The starting design was a helical minibinder of 68 residues, set against a bacterial GNAT family protein.

Target: MPASIVPSLPDTLPARLRPLRTDDAAAWSRYLSLPGVIEHTSWGDISEHALRQQIARYMPGGPDQRWALADAEDGLIGTIGLNGIDLLHRCAELAYDLDPHWQGQGLATHAARAVLDWGHAVRRLVRIQATVLDSNARSIAVLERLGMQREGLLHAYRHVRGHPRNFWLFAHLEGAVTPRPLKHNCDR

Starting design: MDYEKVYLMLNEEQQKEFIKLMEKFEELEKKYGITLEEIFKNAGEFDDIPEEVYDKRDEMMEWFSLNV

Folding the sequences together gives this model.
């Protein structure tokens, strides 16, 4: 049977996931342009024009998948997705953003849980990682609440608005590959 | 995506809808002389992607979300 290309959110949330539409770019650009929103992110060009083109790159079965988080009136309030889906090595990278007016209700965490579950169960991914600017306290808290493991600091990992920046690497592993806790014991 | 494998997994009514959707894409590809796969893969390299191409991309994504 074909598998759905859209992860499901619990019906109790004031939002749902759907495919991004081209006309979402206006709302996407608008909330990303709010003061401070992209300060601790790696966003570059957030113009409506650039975001329309970015939306067009998401195709069924493509290596990048991104969904709209939509309110009860079907308006865009956030996005979430998996970049670089690699079916050979069974890995991908989680990315998301949320309209700041919708923060504080657990929406990012619930949407990310749905996408992680979808990636592991439907796409059979073993590893889903996230890289986040070391200054992005809000996203770090979300990733920690999701139970993602902090694997290390990536020095000068990407340029953000003209400057190299450090990123924390987090990973969520499907249950068959569980990281072993470090043991503090005798000299091993 | 392997559209041929997706087609074979659909029921008869969905297969008819899928064919109509793909025929509309073929019409656009002939009109503009480039495949939609090339446009979507390289969207940032085009300055003026026609609105009807965006509209058809949106239609495809919605159809897949409901049927696949």
């Amino acid at each position: 049977m074909p598998a759905s290309i859209v992860p499901s959110l619990p019906d109790t949330l004031p939002a749902r996931l759907r495919p991004l539409r081209t006309d979402d770019a206006a709302a996407w650009s608008r909330y990303l342009s709010l003061p401070g929103v992209i300060e601790h992110t790696s966003w570059g060009d957030i113009s409506e024009h650039a975001l329309r083109q970015q939306i067009a790159r998401y195709m069924p079965g493509g290596p990048d998948q991104r969904w709209a988080l939509a309110d009860a009136e079907d308006g865009l309030i956030g996005t979430i997705g998996l970049n670089g889906i690699d079916l050979l090595h069974r890995c991908a990278e989680l990315a998301y953003d949320l309209d700041p007016h919708w923060q504080g209700q657990g929406l990012a965490t619930h949407a990310a849980r749905a996408v992680l579950d979808w990636g592991h169960a439907v796409r059979r991914l073993v590893r889903i990682q996230a890289t986040v600017l070391d200054s992005n306290a809000r996203s770090i808290a979300v990733l920690e609440r999701l139970g993602m493991q902090r694997e290390g600091l990536l020095h000068a990992y990407r340029h953000v608005r003209g400057h190299p920046r450090n990123f924390w690497l987090f990973a969520h592993l499907e249950g068959a590959v569980t990281p072993r806790p470090l043991k503090h014991n005798c000299d091993r | 995506m392997d559209y041929e494998k997706v087609y074979l997994m659909l029921n008869e009514e969905q297969q008819k809808e899928f064919i109509k959707l793909m025929e509309k894409f073929e019409e656009l590809e002939k009109k503009y002389g480039i495949t939609l796969e090339e446009i979507f893969k390289n969207a940032g390299e085009f300055d003026d992607i026609p609105e009807e191409v965006y509209d058809k991309r949106d239609e495809m994504m919605e159809w897949f979300s409901l049927n696949v």

The binder's fourth helix lay across the target's Pro19 to Thr22 and Arg52 to Pro60. Its third helix placed Phe40 against target Ala56 and Met59, and the following loop made backbone hydrogen bonds to target Gln53. All structures and binding changes here came from a model's prediction of each interface, not from measurement.

## Variant 1: Lys56 and Met60

A variant with tyrosine in place of Lys56 and arginine in place of Met60 was compared with the starting design, and its predicted binding was better. Both positions lay in the binder's fourth helix. Position 56 had no lasting target contact before or after, and Arg60 rested on target Pro60 as methionine had. The contacts did not explain the gain or single out either mutation. This variant became the parent, the design on which further mutations were made.

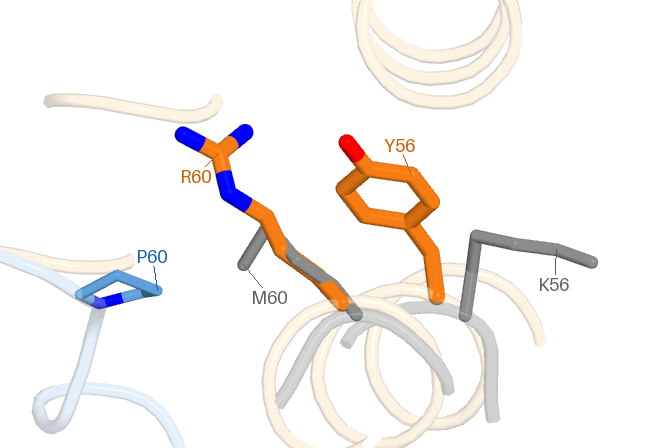
Arginine in place of Met60 and tyrosine in place of Lys56, with old side chains gray, new ones orange and target Pro60 blue. The close-ups each come from a single predicted structure, whose polar contacts are dashed; only those that persist from model to model count as bonds in the text.

## Variant 2: Tyr54

With lysine in place of Tyr54, predicted affinity turned out far lower. The parent's tyrosine reached from the fourth helix to target Thr22, Arg52 and Ala56, whereas the variant could not be placed reliably. Lysine probably lacked the breadth to cover this patch, and its charge may have been repelled by target Arg52.

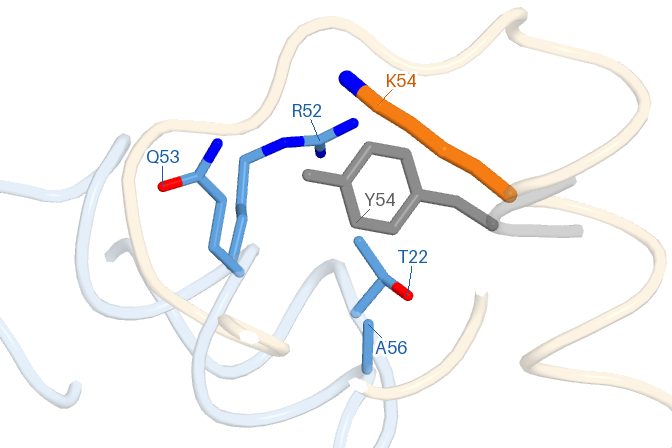
Lysine in place of Tyr54, overlaid on the parent's pose beside target Thr22, Arg52, Gln53 and Ala56.

## Variant 3: Asp47 and Arg57

For serine in place of Asp47 and glycine in place of Arg57, modelled affinity fell relative to the parent. Loop position 47 only grazed the target with either residue. Binder Arg57, in the fourth helix, had hydrogen-bonded to the backbone of target Leu20, Ile55 and Tyr58, while glycine held no contact. That loss seemed the likelier cause, though the mutations were not separated.

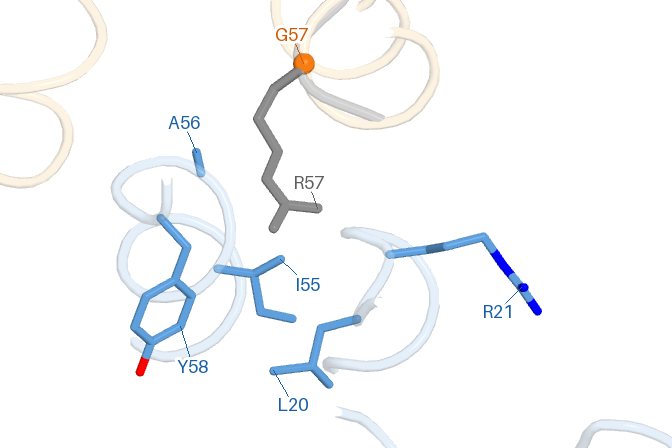
Glycine in place of binder Arg57, with target Leu20, Arg21, Ile55, Ala56 and Tyr58.

## Variant 4: Met61

Lysine in place of Met61 was assessed against the parent, and binding was predicted to be far worse. This fourth-helix methionine had nestled against target Met59 and Pro60. The variant had no dependable bound arrangement, plausibly because burying a charge among nonpolar groups is costly.

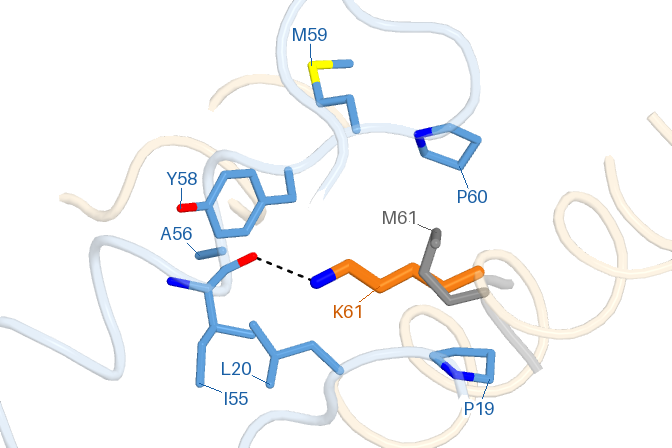
Lysine in place of Met61, among target residues including Pro19, Tyr58, Met59 and Pro60.

## Variant 5: Arg57

Computed affinity came out lower with methionine in place of binder Arg57. Methionine touched target Met59 but could not reproduce arginine's hydrogen bonds to the target backbone. Binder Leu36 also reached Met59, while binder Ala43 let go of target Gln53. A long side chain alone was apparently insufficient, suggesting that arginine's hydrogen-bond donors mattered.

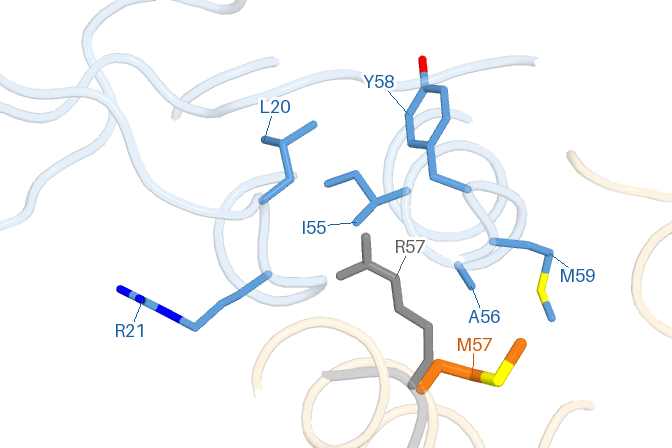
Methionine in place of binder Arg57, near target Leu20, Ile55, Tyr58 and Met59.

## Variant 6: Lys41

With glutamate in place of Lys41, predicted affinity stayed about level with the parent's. The third-helix lysine had only brushed target Arg57, and glutamate formed no stable contact despite its complementary charge. Binder Ala43 lost its backbone hydrogen bond to target Gln53 without evident cost. The mutation was not kept.

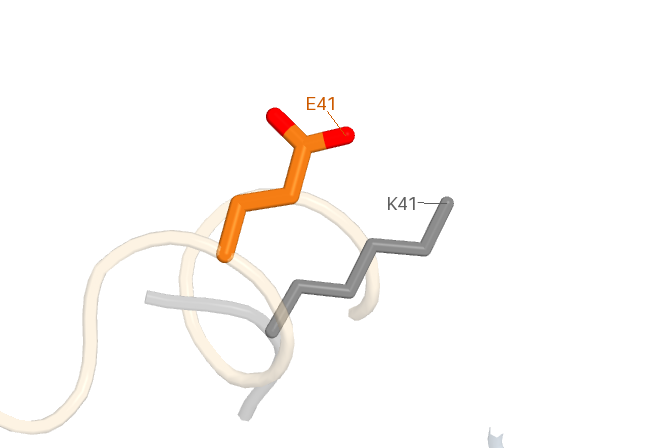
Glutamate in place of Lys41, with no target residue near enough to show.

## Variant 7: Phe64

Isoleucine in place of Phe64 was weighed against the parent, and its modelled binding was judged worse. Near the end of the fourth helix, isoleucine still met target Pro60 and added target Ile5, while binder Met1 lost target Gly61. Aromatic rings stack well on proline, which may explain why a branched side chain was a poor substitute.

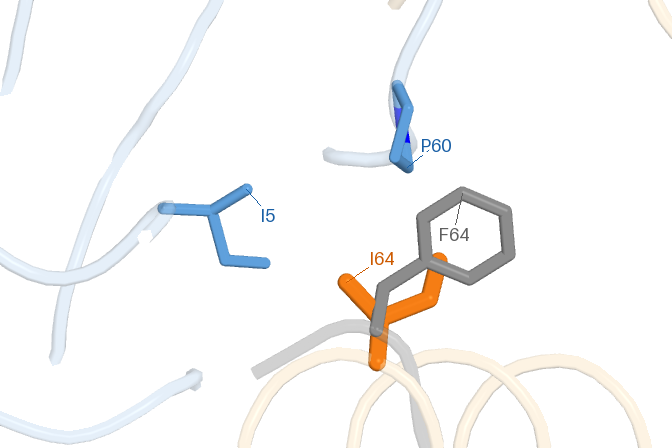
Isoleucine in place of Phe64, with target Ile5 and Pro60.

## Variant 8: Arg60 and Met61

With valine in place of Arg60 and aspartate in place of Met61, expected affinity turned out lower. Valine kept the contact with target Pro60 and added Met59. Aspartate merely skimmed target Pro19, Leu20, Tyr58 and Pro60, giving up methionine's packing. As with lysine earlier, a charge at position 61 was the likely problem, though valine could have contributed.

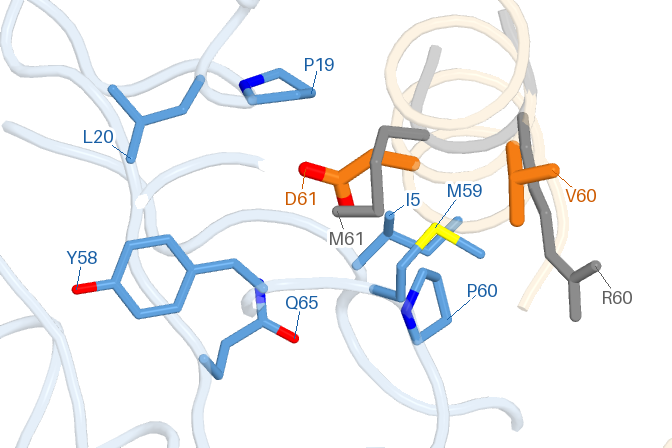
Valine in place of Arg60 and aspartate in place of Met61, near target Pro19, Leu20, Tyr58, Met59 and Pro60.

## Variant 9: Phe40

For tyrosine in place of Phe40, predicted affinity rose above the parent's. The ring kept target Met59 but exchanged Ala56 for Gly62 and Pro63. Nearby, binder Leu36 gained target Met59 and binder Ile39 took over Ala56, although binder Ala43 lost target Gln53. The added hydroxyl may have favored a ring position nearer the target loop, letting more of the third helix engage. This variant became the parent.

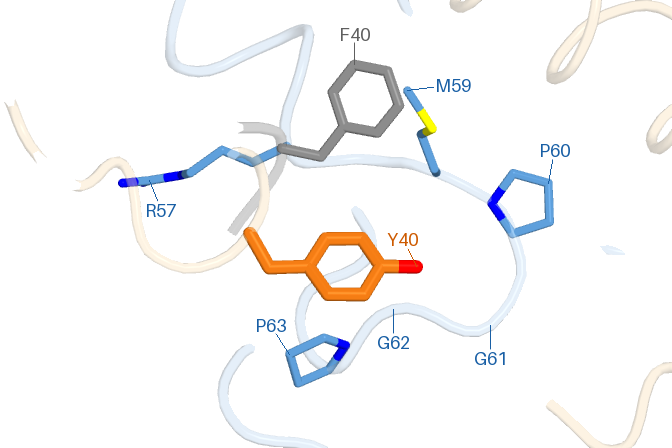
Tyrosine in place of Phe40, with the old binder overlaid on the new pose near target Arg57, Met59, Gly62 and Pro63.

## Variant 10: Leu36

Phenylalanine in place of Leu36 was compared with the new parent, and its computed binding was better. Both side chains lay against target Met59, but now Phe25 from the binder's second helix joined in. Binder Tyr40 left target Gly62 and gained target Arg57 and Asp64. Methionine pairs well with aromatic rings, so a snugger enclosure of Met59 was a reasonable explanation. Phe36 was carried forward in the parent.

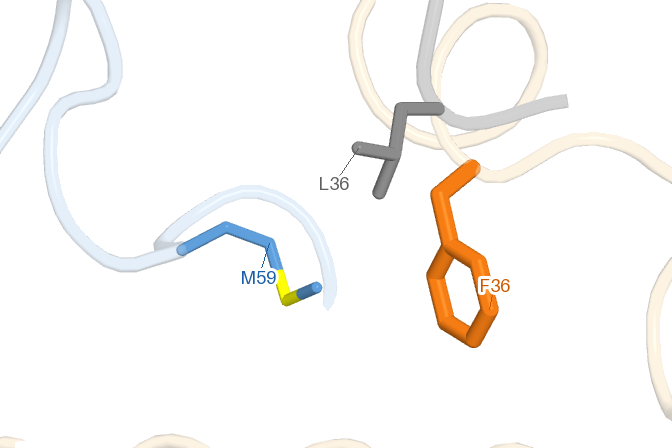
Phenylalanine in place of Leu36, beside target Met59.

## Variant 11: Glu29

Predicted affinity was far lower with aspartate in place of Glu29. Neither residue at this second-helix position held a target contact, so the contacts offered no explanation. Aspartate is shorter and less suited to helices, and may have disturbed the binder's own fold.

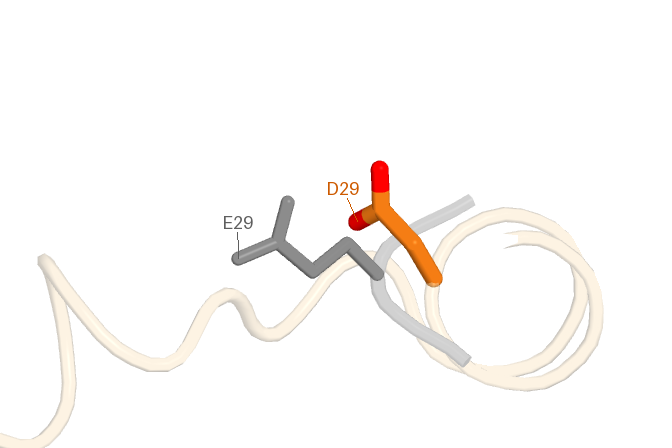
Aspartate in place of Glu29, with no target residue close enough to draw.

## Variant 12: Phe25

With glutamate in place of Phe25, modelled affinity fell far below the parent's. Position 25 lost target Met59, as did binder Phe36, and binder Ile39 left target Ala56. Binder Tyr40 picked up Met59 but lost its backbone hydrogen bond to target Arg57. Trading a ring for a charge appeared to break up the whole nonpolar cluster.

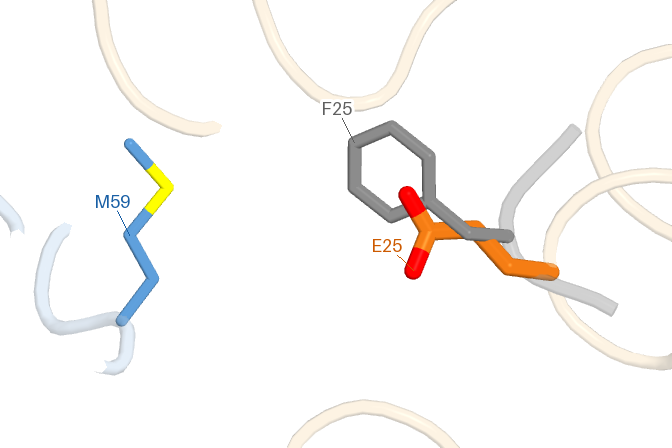
Glutamate in place of Phe25, with target Met59.

## Variant 13: Met1 and Tyr40

A variant with glutamate in place of both Met1 and Tyr40 was set against the parent, and its predicted binding was worse. At the binder's N-terminus, methionine had rested on target Pro60 and Gly61, whereas glutamate hardly reached Gly61. Glu40 kept target Pro63 but lost target Arg57 and Asp64, the latter perhaps through charge repulsion. Either mutation could have been responsible.

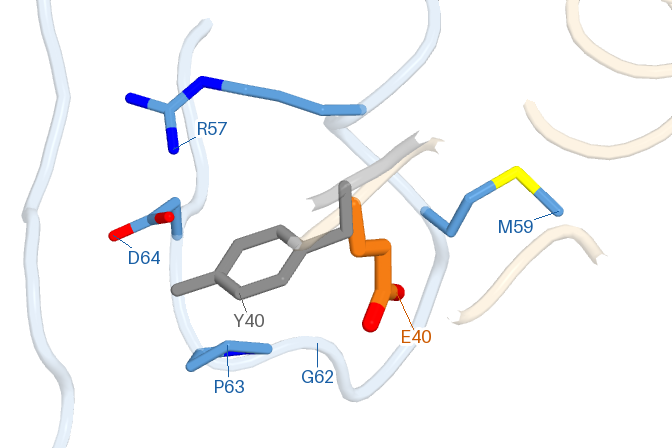
Glutamate in place of Tyr40, with target Arg57, Met59, Gly62, Pro63 and Asp64.

## Variant 14: Tyr40 and Phe46

With lysine in place of Tyr40 and leucine in place of Phe46, computed affinity turned out lower. Lysine still leaned on target Arg57 but lost the backbone hydrogen bond to it, along with target Pro63 and Asp64. In the binder's loop, Leu46 kept a backbone hydrogen bond to target Gln53, but neither the packing there nor the bond to target His49. This variant alone could not apportion the loss.

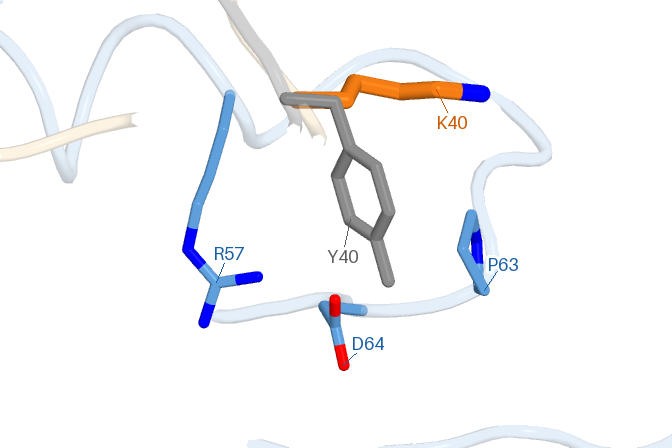
Lysine in place of Tyr40, with target Arg57, Pro63 and Asp64.

## Variant 15: Phe46

For leucine in place of Phe46 alone, predicted affinity stayed roughly level with the parent's. Leucine again kept only the backbone hydrogen bond to target Gln53, so phenylalanine's other contacts seemed dispensable. This pointed to Lys40 as the main cause of the previous decline. The parent retained Phe46.

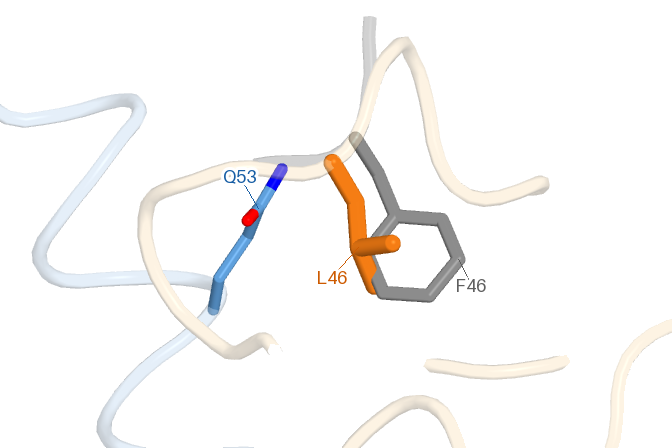
Leucine in place of Phe46, beside target Gln53.

## Variant 16: Tyr40 and Ser65

Phenylalanine in place of Tyr40, together with alanine in place of Ser65, was judged against the parent, and modelled binding was far worse. Phe40 kept target Arg57 and Pro63 but traded Asp64 for Met59 and Gly62. In the fourth helix, Ala65 kept target Pro19 and ceded target Ile5 to binder Phe64. Binder Phe25 lost target Met59, and binder Ala43 lost its packing against target Gln53 and its backbone hydrogen bond to target Gln54. The result agreed with the earlier preference for tyrosine, but both mutations removed a hydroxyl and their shares remained unknown.

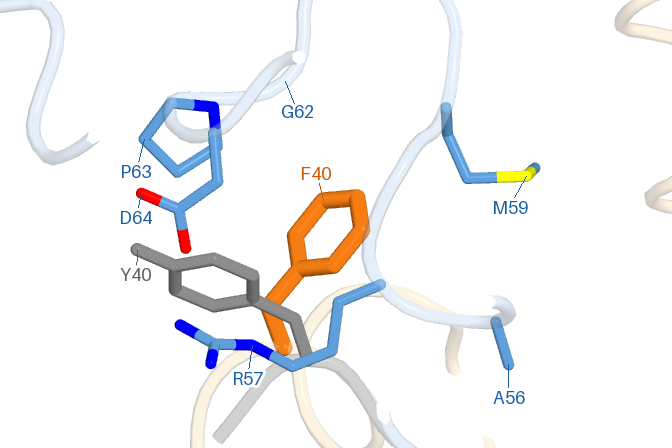
Phenylalanine in place of Tyr40, with target Ala56, Arg57, Met59, Gly62, Pro63 and Asp64.

## The final design

The best design was variant 10, carrying Phe36, Tyr40, Tyr56 and Arg60. Its interface was modelled with confidence, and its predicted binding was far better than the starting design's.

Final design: MDYEKVYLMLNEEQQKEFIKLMEKFEELEKKYGITFEEIYKNAGEFDDIPEEVYDYRDERMEWFSLNV

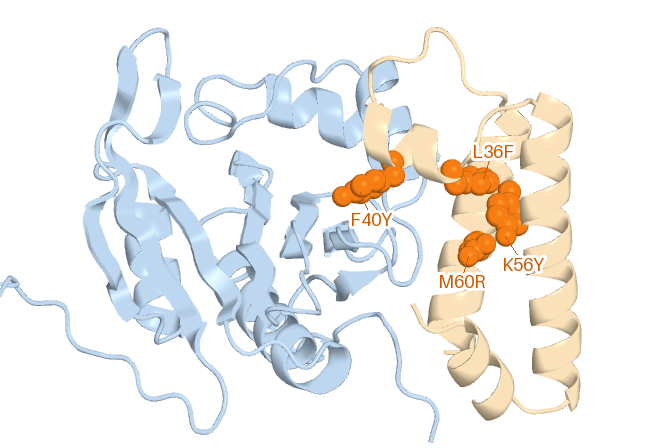
The final complex, with the target pale blue, the binder pale orange and side chains that differ from the start as orange spheres.

The predictions favored a binder that surrounded target Met59 and Pro60 with nonpolar side chains: phenylalanines at binder positions 25, 36 and 64, and methionine at 61. Around this center, they preferred tyrosine at 40 against target Arg57, Pro63 and Asp64, tyrosine at 54 over target Thr22, Arg52 and Ala56, and arginine at 57 to hydrogen-bond with the target backbone. Binder Tyr56 and Arg60 were supported only as a pair, while positions 41 and 46 tolerated the substitutions tried.

The changes to avoid, by these predictions, were charged residues at binder positions 25, 54, 61 and probably 40, loss of the hydrogen-bond donors at 57, and loss of the ring at 64. They also favored keeping binder Glu29, where even a conservative mutation without target contact carried a large predicted cost.